The target was the [ribosomal protein bS18]-alanine N-acetyltransferase from Alteromonadales.

Target sequence: MCSDLKTSLSPLSVMDVPMMLNIEQQAHSHPWSRALLTSNFGGLYRNLGLWQDDRLLAYIILRVVAGEAELINIAVTPEQQGKGLGTQLMRVMLEMADEQQWQQILLEVRESNVSAQKLYLRFEFEQIDRRKGYYPCDKKGREDALIMQRFC

Starting minibinder, 74 residues: MSLLEEFEERHADLLAADPEARDILREVVRLLEQGRLGEVLDIQRAFRRQNDGRGAEILDMLADAIEAFMRRNQ

A model of the two together, with the target as the first chain:
């Protein structure tokens, strides 16, 4: 049985921000605000959601400028984590990259987020830089980011 | 009307309320005109990291500037 048969993929709009915010607050240790989520829409964005009926299960925020793409955010509702939805979104992103002839994809990831790093490595992303103190942390000030790149 | 003058009109309320935003817009337009897109994206990432209302407003302004610049140079 394949989970793809029960989910649908569609572009997101600003009307979906309330559902995205709900996932964001549950899925990430440092969730984005409503204002920040709302500010990542527009003609340069390729934001996609995975839906089961009227429920948003996962989303990806992508921005493309002159063939240079960024994977800006990816989130999966906690109840559906570990079931391949993140992998599905990565696969869809790469299909889009191929169809639209993107040159490369960049992303930033917390050094502590080992599971996301493993996912990105499986999809042929490579670390190209480390930015010290890039992300705030709750107790110790700041955390490093890894900058990862995939050529398309 | 220059690209900078156009955006100063479109974002006049933000620029009046936040003097630093005007300097940021000027720098971003200069970088775009010089083909230094990577540095512009780094500036946006910094405001995305603030994760607050001010950062979101500046991010919107910069996204508008990038989009318009790209359309003019198609």

Nothing was measured at the bench; all structures and effects on binding were computed.

Round 1 made the swap G53D in helix 4 of the binder, where Gly53 had only grazed the target's Ala35. It was predicted to strengthen binding greatly and became the baseline. Asp53 touched Ala35 just as lightly, while the binder's Arg45 settled against target Glu70 and nearer the like-charged target Arg63. These contacts did not explain so large a gain; replacing a flexible glycine may have steadied the helix.

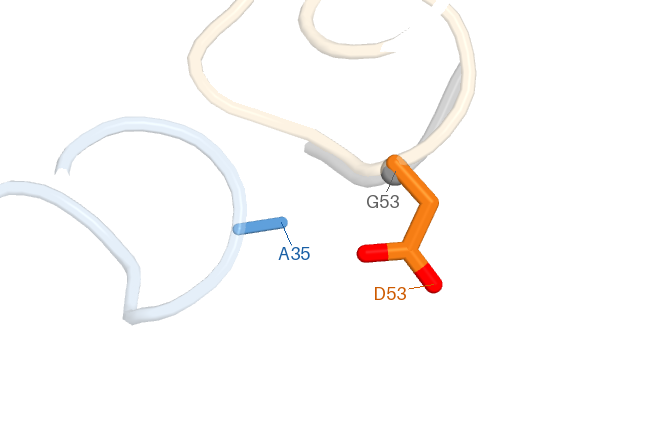
G53D beside target Ala35, with the old residue in gray, the new side chain in orange and the target in blue. In every panel, a dashed line is a polar contact in that particular model; the text follows the consensus of the predictions, so the two can differ.

Round 2 tried R49K+I66V. Arg49, in helix 3, had rested on target Tyr134 and hydrogen-bonded to both its backbone and its side chain, while Ile66, in helix 4, had lain against target Leu44 and Val65. The pair was predicted to weaken binding and was dropped. Lys49 touched Tyr134 and Tyr135 without the hydrogen bonds, and Val66 reached only Val65. Either shorter side chain could have been responsible.

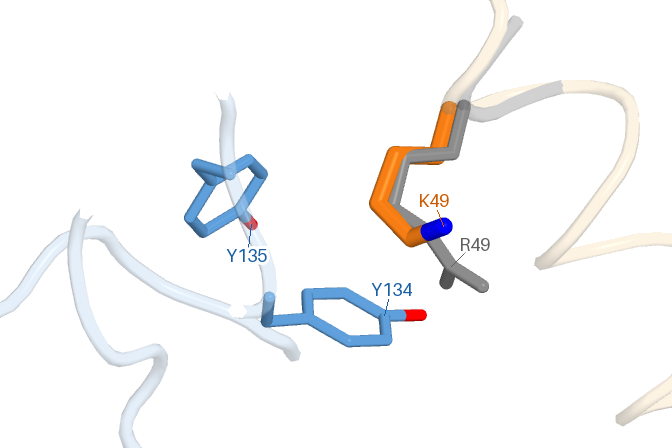
R49K with target Tyr134 and Tyr135.

In round 3, R48M replaced a helix 3 arginine that had contacted target Trp32, Leu36 and Ile72, hydrogen-bonded to Asn40 and sat near Arg63. The model predicted much weaker binding. Met48 kept Leu36 and Ile72 but lost Trp32 and the hydrogen bond. Arginine's reach and polar tip were probably worth more than any relief from having two positive charges close together.

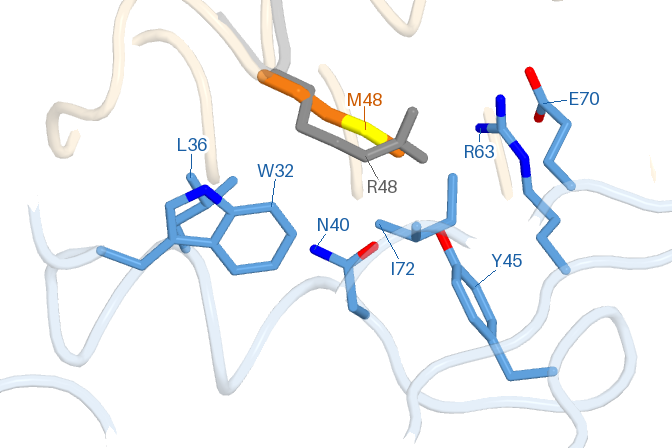
R48M among target Trp32, Leu36, Asn40, Arg63 and Ile72.

Round 4 placed N51Y in the loop between helices 3 and 4. Asn51 had hydrogen-bonded to the backbone of target Pro31 and Ser33 and to the Ser33 side chain, while nestling against Trp32 and Leu36. This swap was predicted to weaken binding sharply. Tyr51 met target Trp32 and Pro136 but made none of those bonds, and the binder's Arg49 lost its bond to the target Tyr134 backbone. The ring likely could not fit where a small amide had paired with the target's main chain.

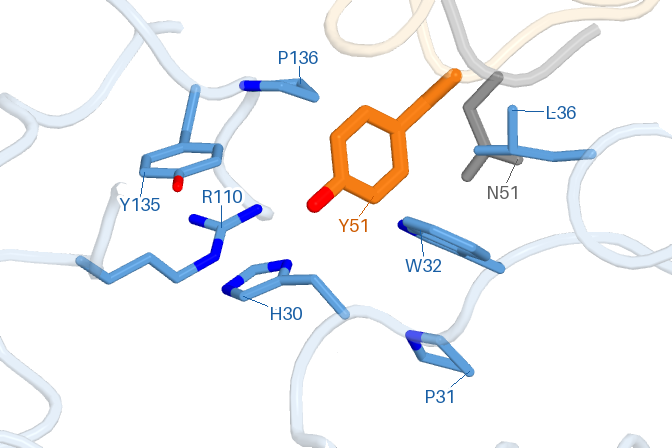
N51Y near target Pro31, Trp32, Leu36 and Pro136.

Round 5 combined two helix 4 swaps, D53N+L59A. Asp53 had brushed target Ala35, and Leu59 had made glancing contact with target Leu36, Ser39 and Asn40. Binding was predicted to weaken greatly, and the binder could not be placed reliably on the target. Losing the charge at 53 or the hydrophobic bulk at 59 might have unsettled the helix, but the two effects were not separated.

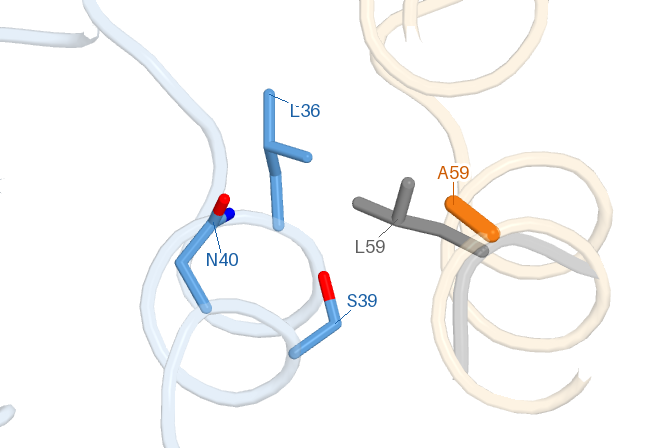
L59A, overlaid on the baseline's pose, with target Leu36, Ser39 and Asn40.

A63V, in round 6, enlarged a helix 4 alanine that had been just within reach of target Leu44 and Tyr45. It was predicted to weaken binding. Val63 pressed on Tyr45, but the binder's Ile66 came off target Leu44, and its Arg45 no longer lay against target Glu70. The added bulk may have nudged neighboring contacts apart.

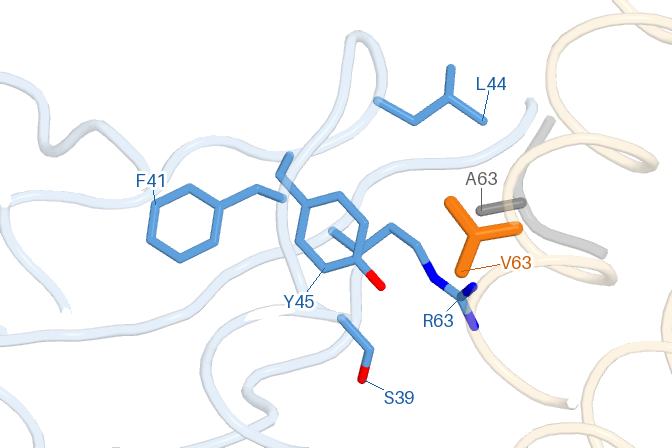
A63V facing target Leu44 and Tyr45.

Round 7 tested L41I in helix 3, where Leu41 had leaned on target Arg63. Predicted binding weakened. Ile41 only skimmed target Arg63 and Glu70, and the binder's Arg45 lost its close packing with Glu70. Isoleucine is the same size as leucine but branches nearer the backbone, so shape was the likely cause.

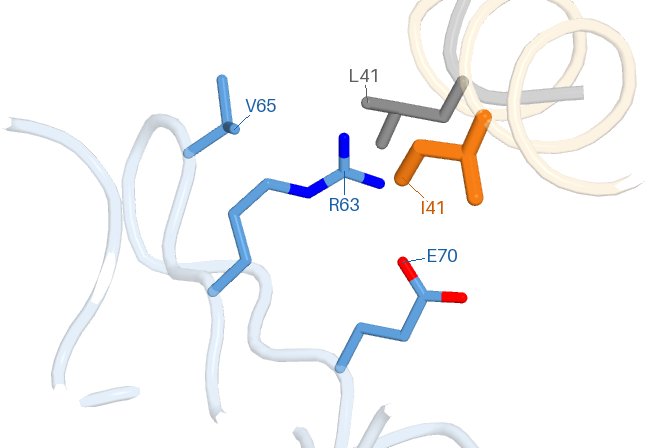
L41I with target Arg63, Val65 and Glu70.

Round 8 reversed a charge in helix 3 with R45E. Arg45 had lain against target Glu70 and Glu108 and formed salt bridges with both, close to target Arg63. The reversal was predicted to weaken binding severely. No dependable model of the complex emerged, plausibly because a carboxylate facing these glutamates turned attraction into repulsion.

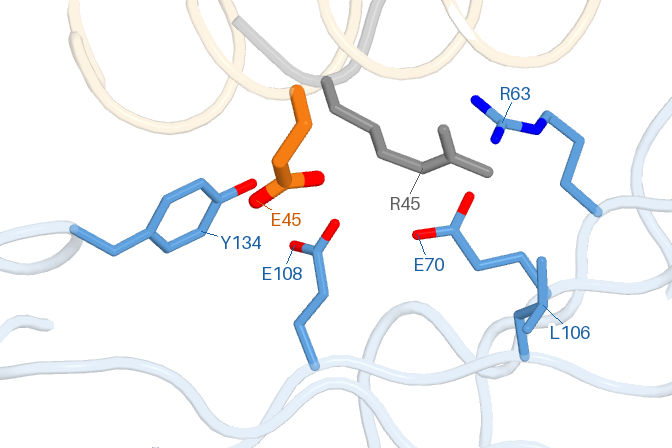
R45E near target Arg63, Glu70 and Glu108.

Round 9 brought N51Q+E67K. The loop residue Asn51 had held target Pro31 and Ser33 through hydrogen bonds, and Glu67, in helix 4, had rested on target Gly43 and Leu44. Together the swaps were predicted to weaken binding greatly, leaving the binder's position uncertain. Glutamine's extra carbon may have carried the amide past its partners, though the charge reversal at 67 could also have contributed.

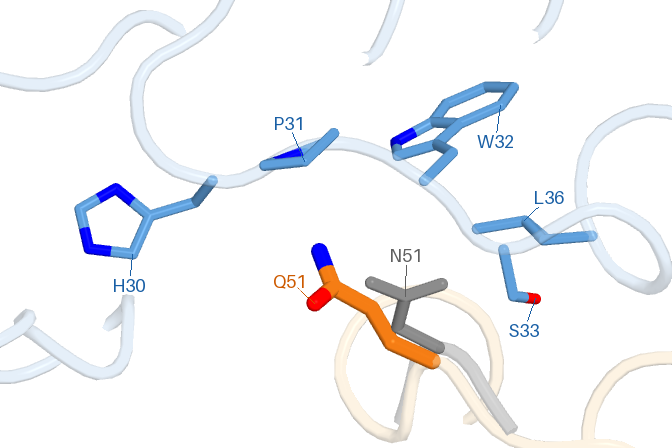
N51Q, overlaid on the baseline's pose, with target Pro31, Trp32, Ser33 and Leu36.

In round 10, M70Q changed a helix 4 methionine that had touched target Val65. Predicted binding was essentially unchanged, and the baseline kept Met70. Gln70 made the same contact, suggesting that a polar side chain of similar length could serve here too.

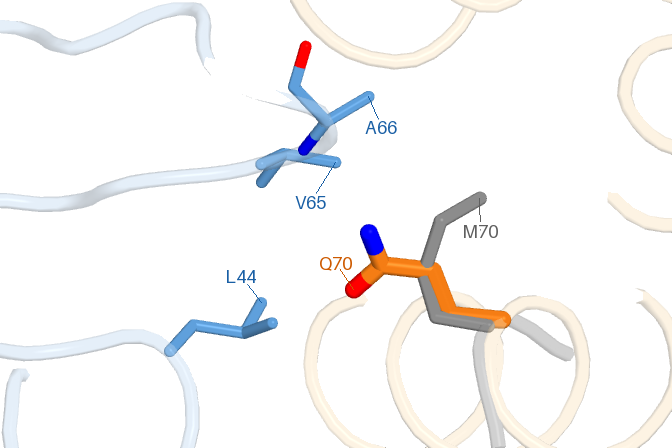
M70Q beside target Leu44, Val65 and Ala66.

Round 11 paired R48E+E67D. Arg48 had spanned target Trp32, Leu36 and Ile72 and bonded to Asn40, while Glu67 had sat on target Gly43 and Leu44. The result was a large predicted weakening of binding. Glu48 gained a salt bridge to target Arg63 but kept only Leu36 of those partners, and the binder's Gln44 lost its hydrogen bond to Arg63. Asp67 retained the old contacts. Alongside round 3, this pointed to the loss of Arg48 as the likelier cause.

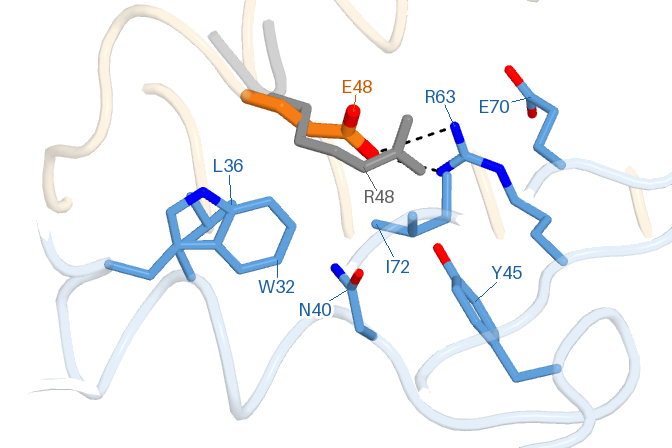
R48E among target Trp32, Leu36, Asn40, Arg63 and Ile72.

Round 12 returned with A63I to the alanine lying at the edge of target Leu44 and Tyr45. The swap was predicted to weaken binding. Ile63 reached Tyr45, as valine had, but packing was lost between binder Glu67 and target Gly43 and between binder Arg45 and target Glu70. Both branched replacements seemed to cost more elsewhere than they gained locally.

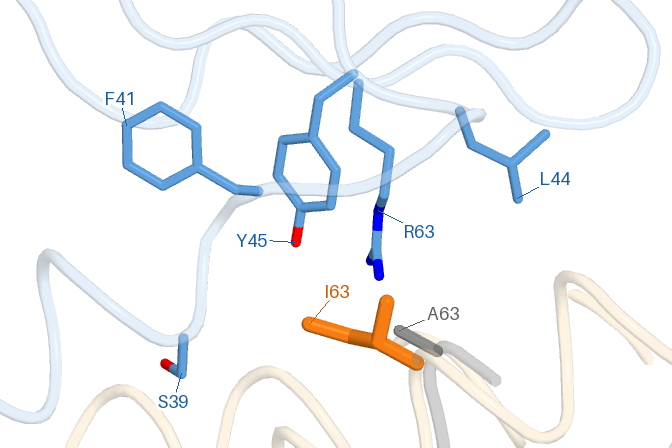
A63I facing target Leu44 and Tyr45.

Round 13 made two swaps in helix 3, L37M+R49F. Leu37 had contacted target Val65, and Arg49 had both touched and hydrogen-bonded to target Tyr134. Modelled binding weakened greatly, with no trustworthy arrangement of the two proteins. Phenylalanine could not supply arginine's hydrogen bonds, a plausible cause, although the share due to Met37 remained unknown.

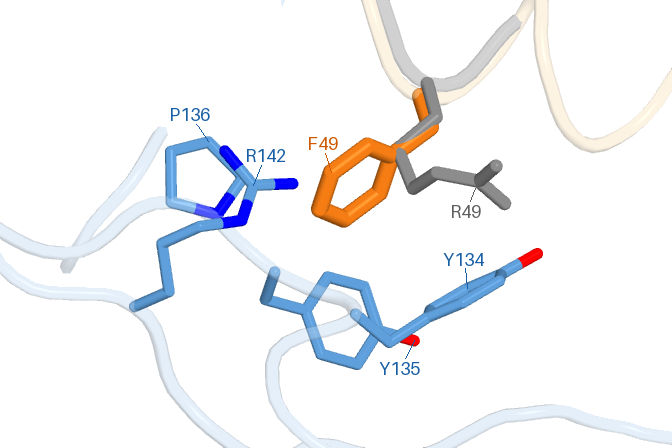
R49F with target Tyr134, Tyr135, Pro136 and Arg142.

Round 14 changed that arginine alone, with R49P removing the side chain that had bonded to target Tyr134. This was predicted to weaken binding markedly. Pro49 touched Tyr134 and Tyr135 without hydrogen bonding. Nearby, binder Arg45 gained a backbone hydrogen bond with Tyr134, and binder Arg48 traded its bond to target Asn40 for a salt bridge with target Glu70. Proline probably distorted helix 3 in addition to removing the arginine's bonds.

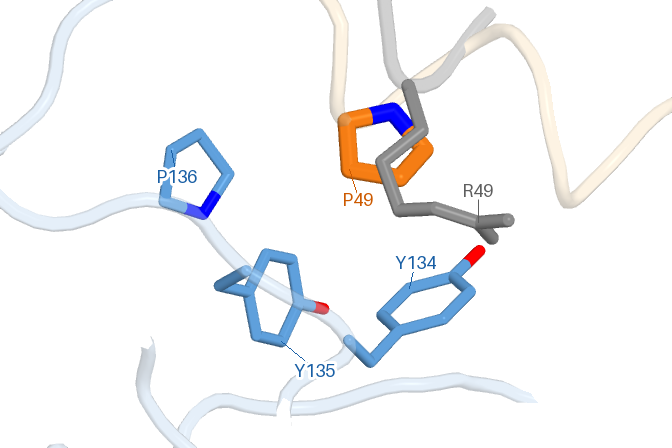
R49P with target Tyr134, Tyr135 and Pro136.

Round 15 introduced A56T in helix 4, where Ala56 had sat against target Ala35. Binding was predicted to weaken greatly. Thr56 still met Ala35, but binder Arg49 lost its bond to the target Tyr134 backbone and binder Ile66 left target Leu44. A new salt bridge from binder Arg48 to target Glu70 did not compensate. The larger, branched side chain may have shifted how the whole binder sat.

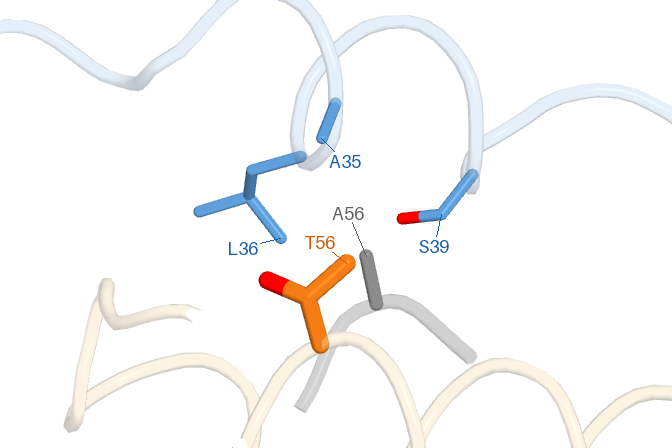
A56T opposite target Ala35, Leu36 and Ser39.

In round 16, L41N+M70F altered the helix 3 leucine on target Arg63 and the helix 4 methionine on target Val65. The combination was predicted to weaken binding sharply. Asn41 hydrogen-bonded to Arg63, and Phe70 covered target Val65 and Ala66. However, binder Arg48 lost its bond to target Asn40, and binder Arg45 packed less closely with target Glu70. Those indirect losses may have outweighed the gains, but neither swap could be singled out.

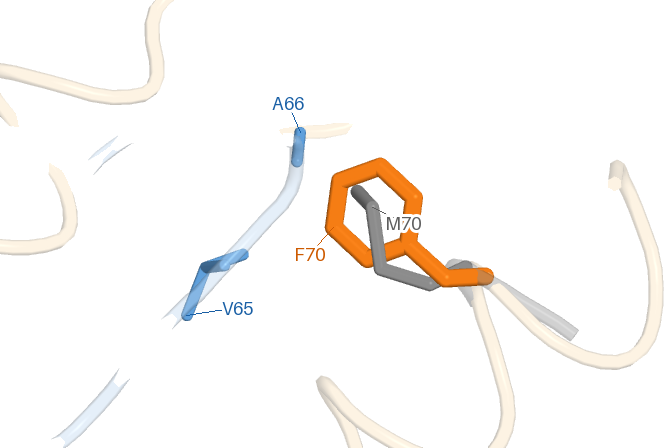
M70F beside target Val65 and Ala66.

Round 17 tried D60L+E67D in helix 4. Asp60 had touched target Ser39, and Glu67 had touched target Gly43 and Leu44. Predicted binding stayed about level, so neither swap was kept. Leu60 and Asp67 held the same partners. Both positions appeared tolerant, unless opposing effects had cancelled.

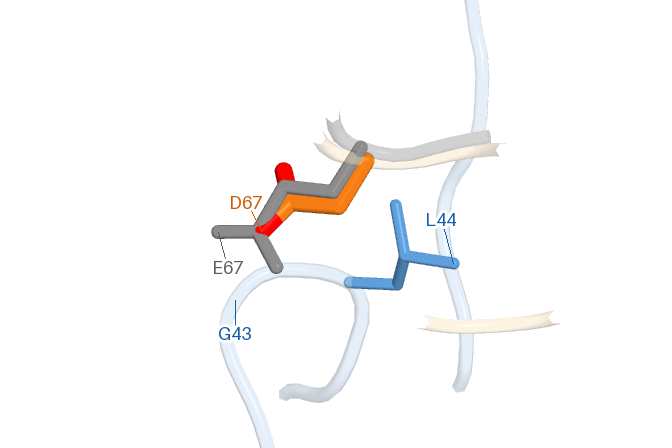
E67D next to target Gly43 and Leu44.

Round 18 tested F7L+L59V. Phe7, in helix 1, had made no lasting contact with the target, and Leu59 had only brushed target Leu36, Ser39 and Asn40. The pair was predicted to strengthen binding and joined G53D in the baseline. Val59 settled onto Ser39 and binder Arg49 added a contact with target Tyr135, while Leu7 stayed out of the interface. A closer fit at 59 or altered packing within the binder could have explained the gain.

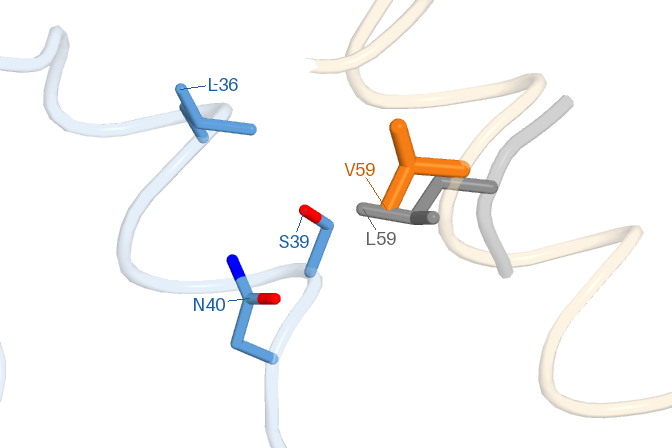
L59V with target Leu36, Ser39 and Asn40.

Round 19 applied D60V to this new baseline, replacing the helix 4 aspartate that had rested on target Ser39. It was predicted to strengthen binding and was kept. Val60 remained on Ser39, and binder Arg48 gained a hydrogen bond to target Tyr45, although binder Glu67 lost one to the target Gly43 backbone. A compact, uncharged side chain may have suited this spot. Leucine had brought no gain in round 17, albeit alongside E67D and on an earlier baseline, so removing the charge might not have been enough by itself.

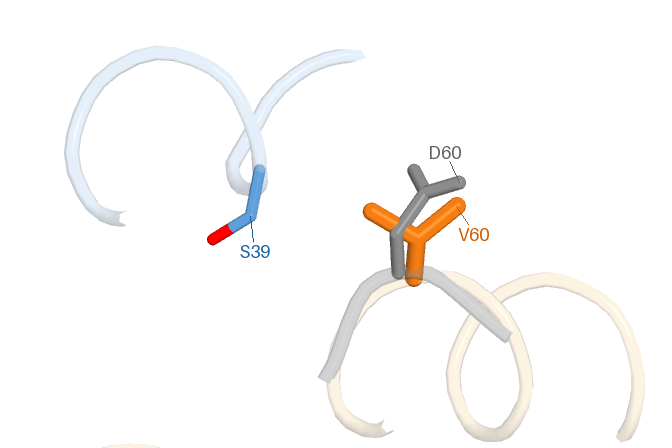
D60V against target Ser39.

The best design of the series carried F7L+G53D+L59V+D60V. It was predicted to bind much more strongly than the starting design, with a confidently modelled interface.

Final sequence: MSLLEELEERHADLLAADPEARDILREVVRLLEQGRLGEVLDIQRAFRRQNDDRGAEIVVMLADAIEAFMRRNQ

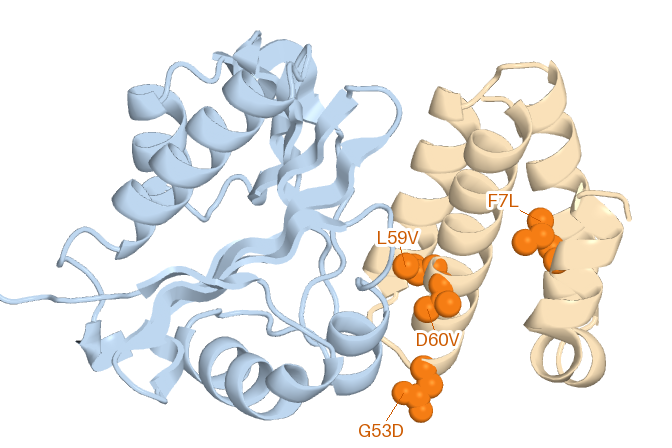
The final complex, with the target in pale blue, the binder in pale orange and the side chains that differ from the start as orange spheres.

Overall, the predictions favored a binder with three arginines on helix 3: Arg45 to pair with target Glu70 and Glu108, Arg48 to lie across target Trp32, Leu36 and Ile72 while bonding to Asn40 and Tyr45, and Arg49 to bond to target Tyr134. They also favored a short amide at binder position 51, facing target Pro31 and Ser33, and leucine at 41, which shared target Arg63 with the binder's Gln44. Binder Leu37, Ile66 and Met70 gave hydrophobic cover to target Val65, though position 70 also accepted glutamine.

Along helix 4, the preferred residues were aspartate at 53, alanines at 56 and 63, and valines at 59 and 60 against target Ser39, with Val59 assessed only in the company of Leu7. The predictions argued against replacing any of the three arginines or Asn51, placing an acid opposite the target's glutamates, or putting branched side chains at 56 and 63. A new local contact was generally a poor trade when it disturbed the hydrogen bonds and packing around it.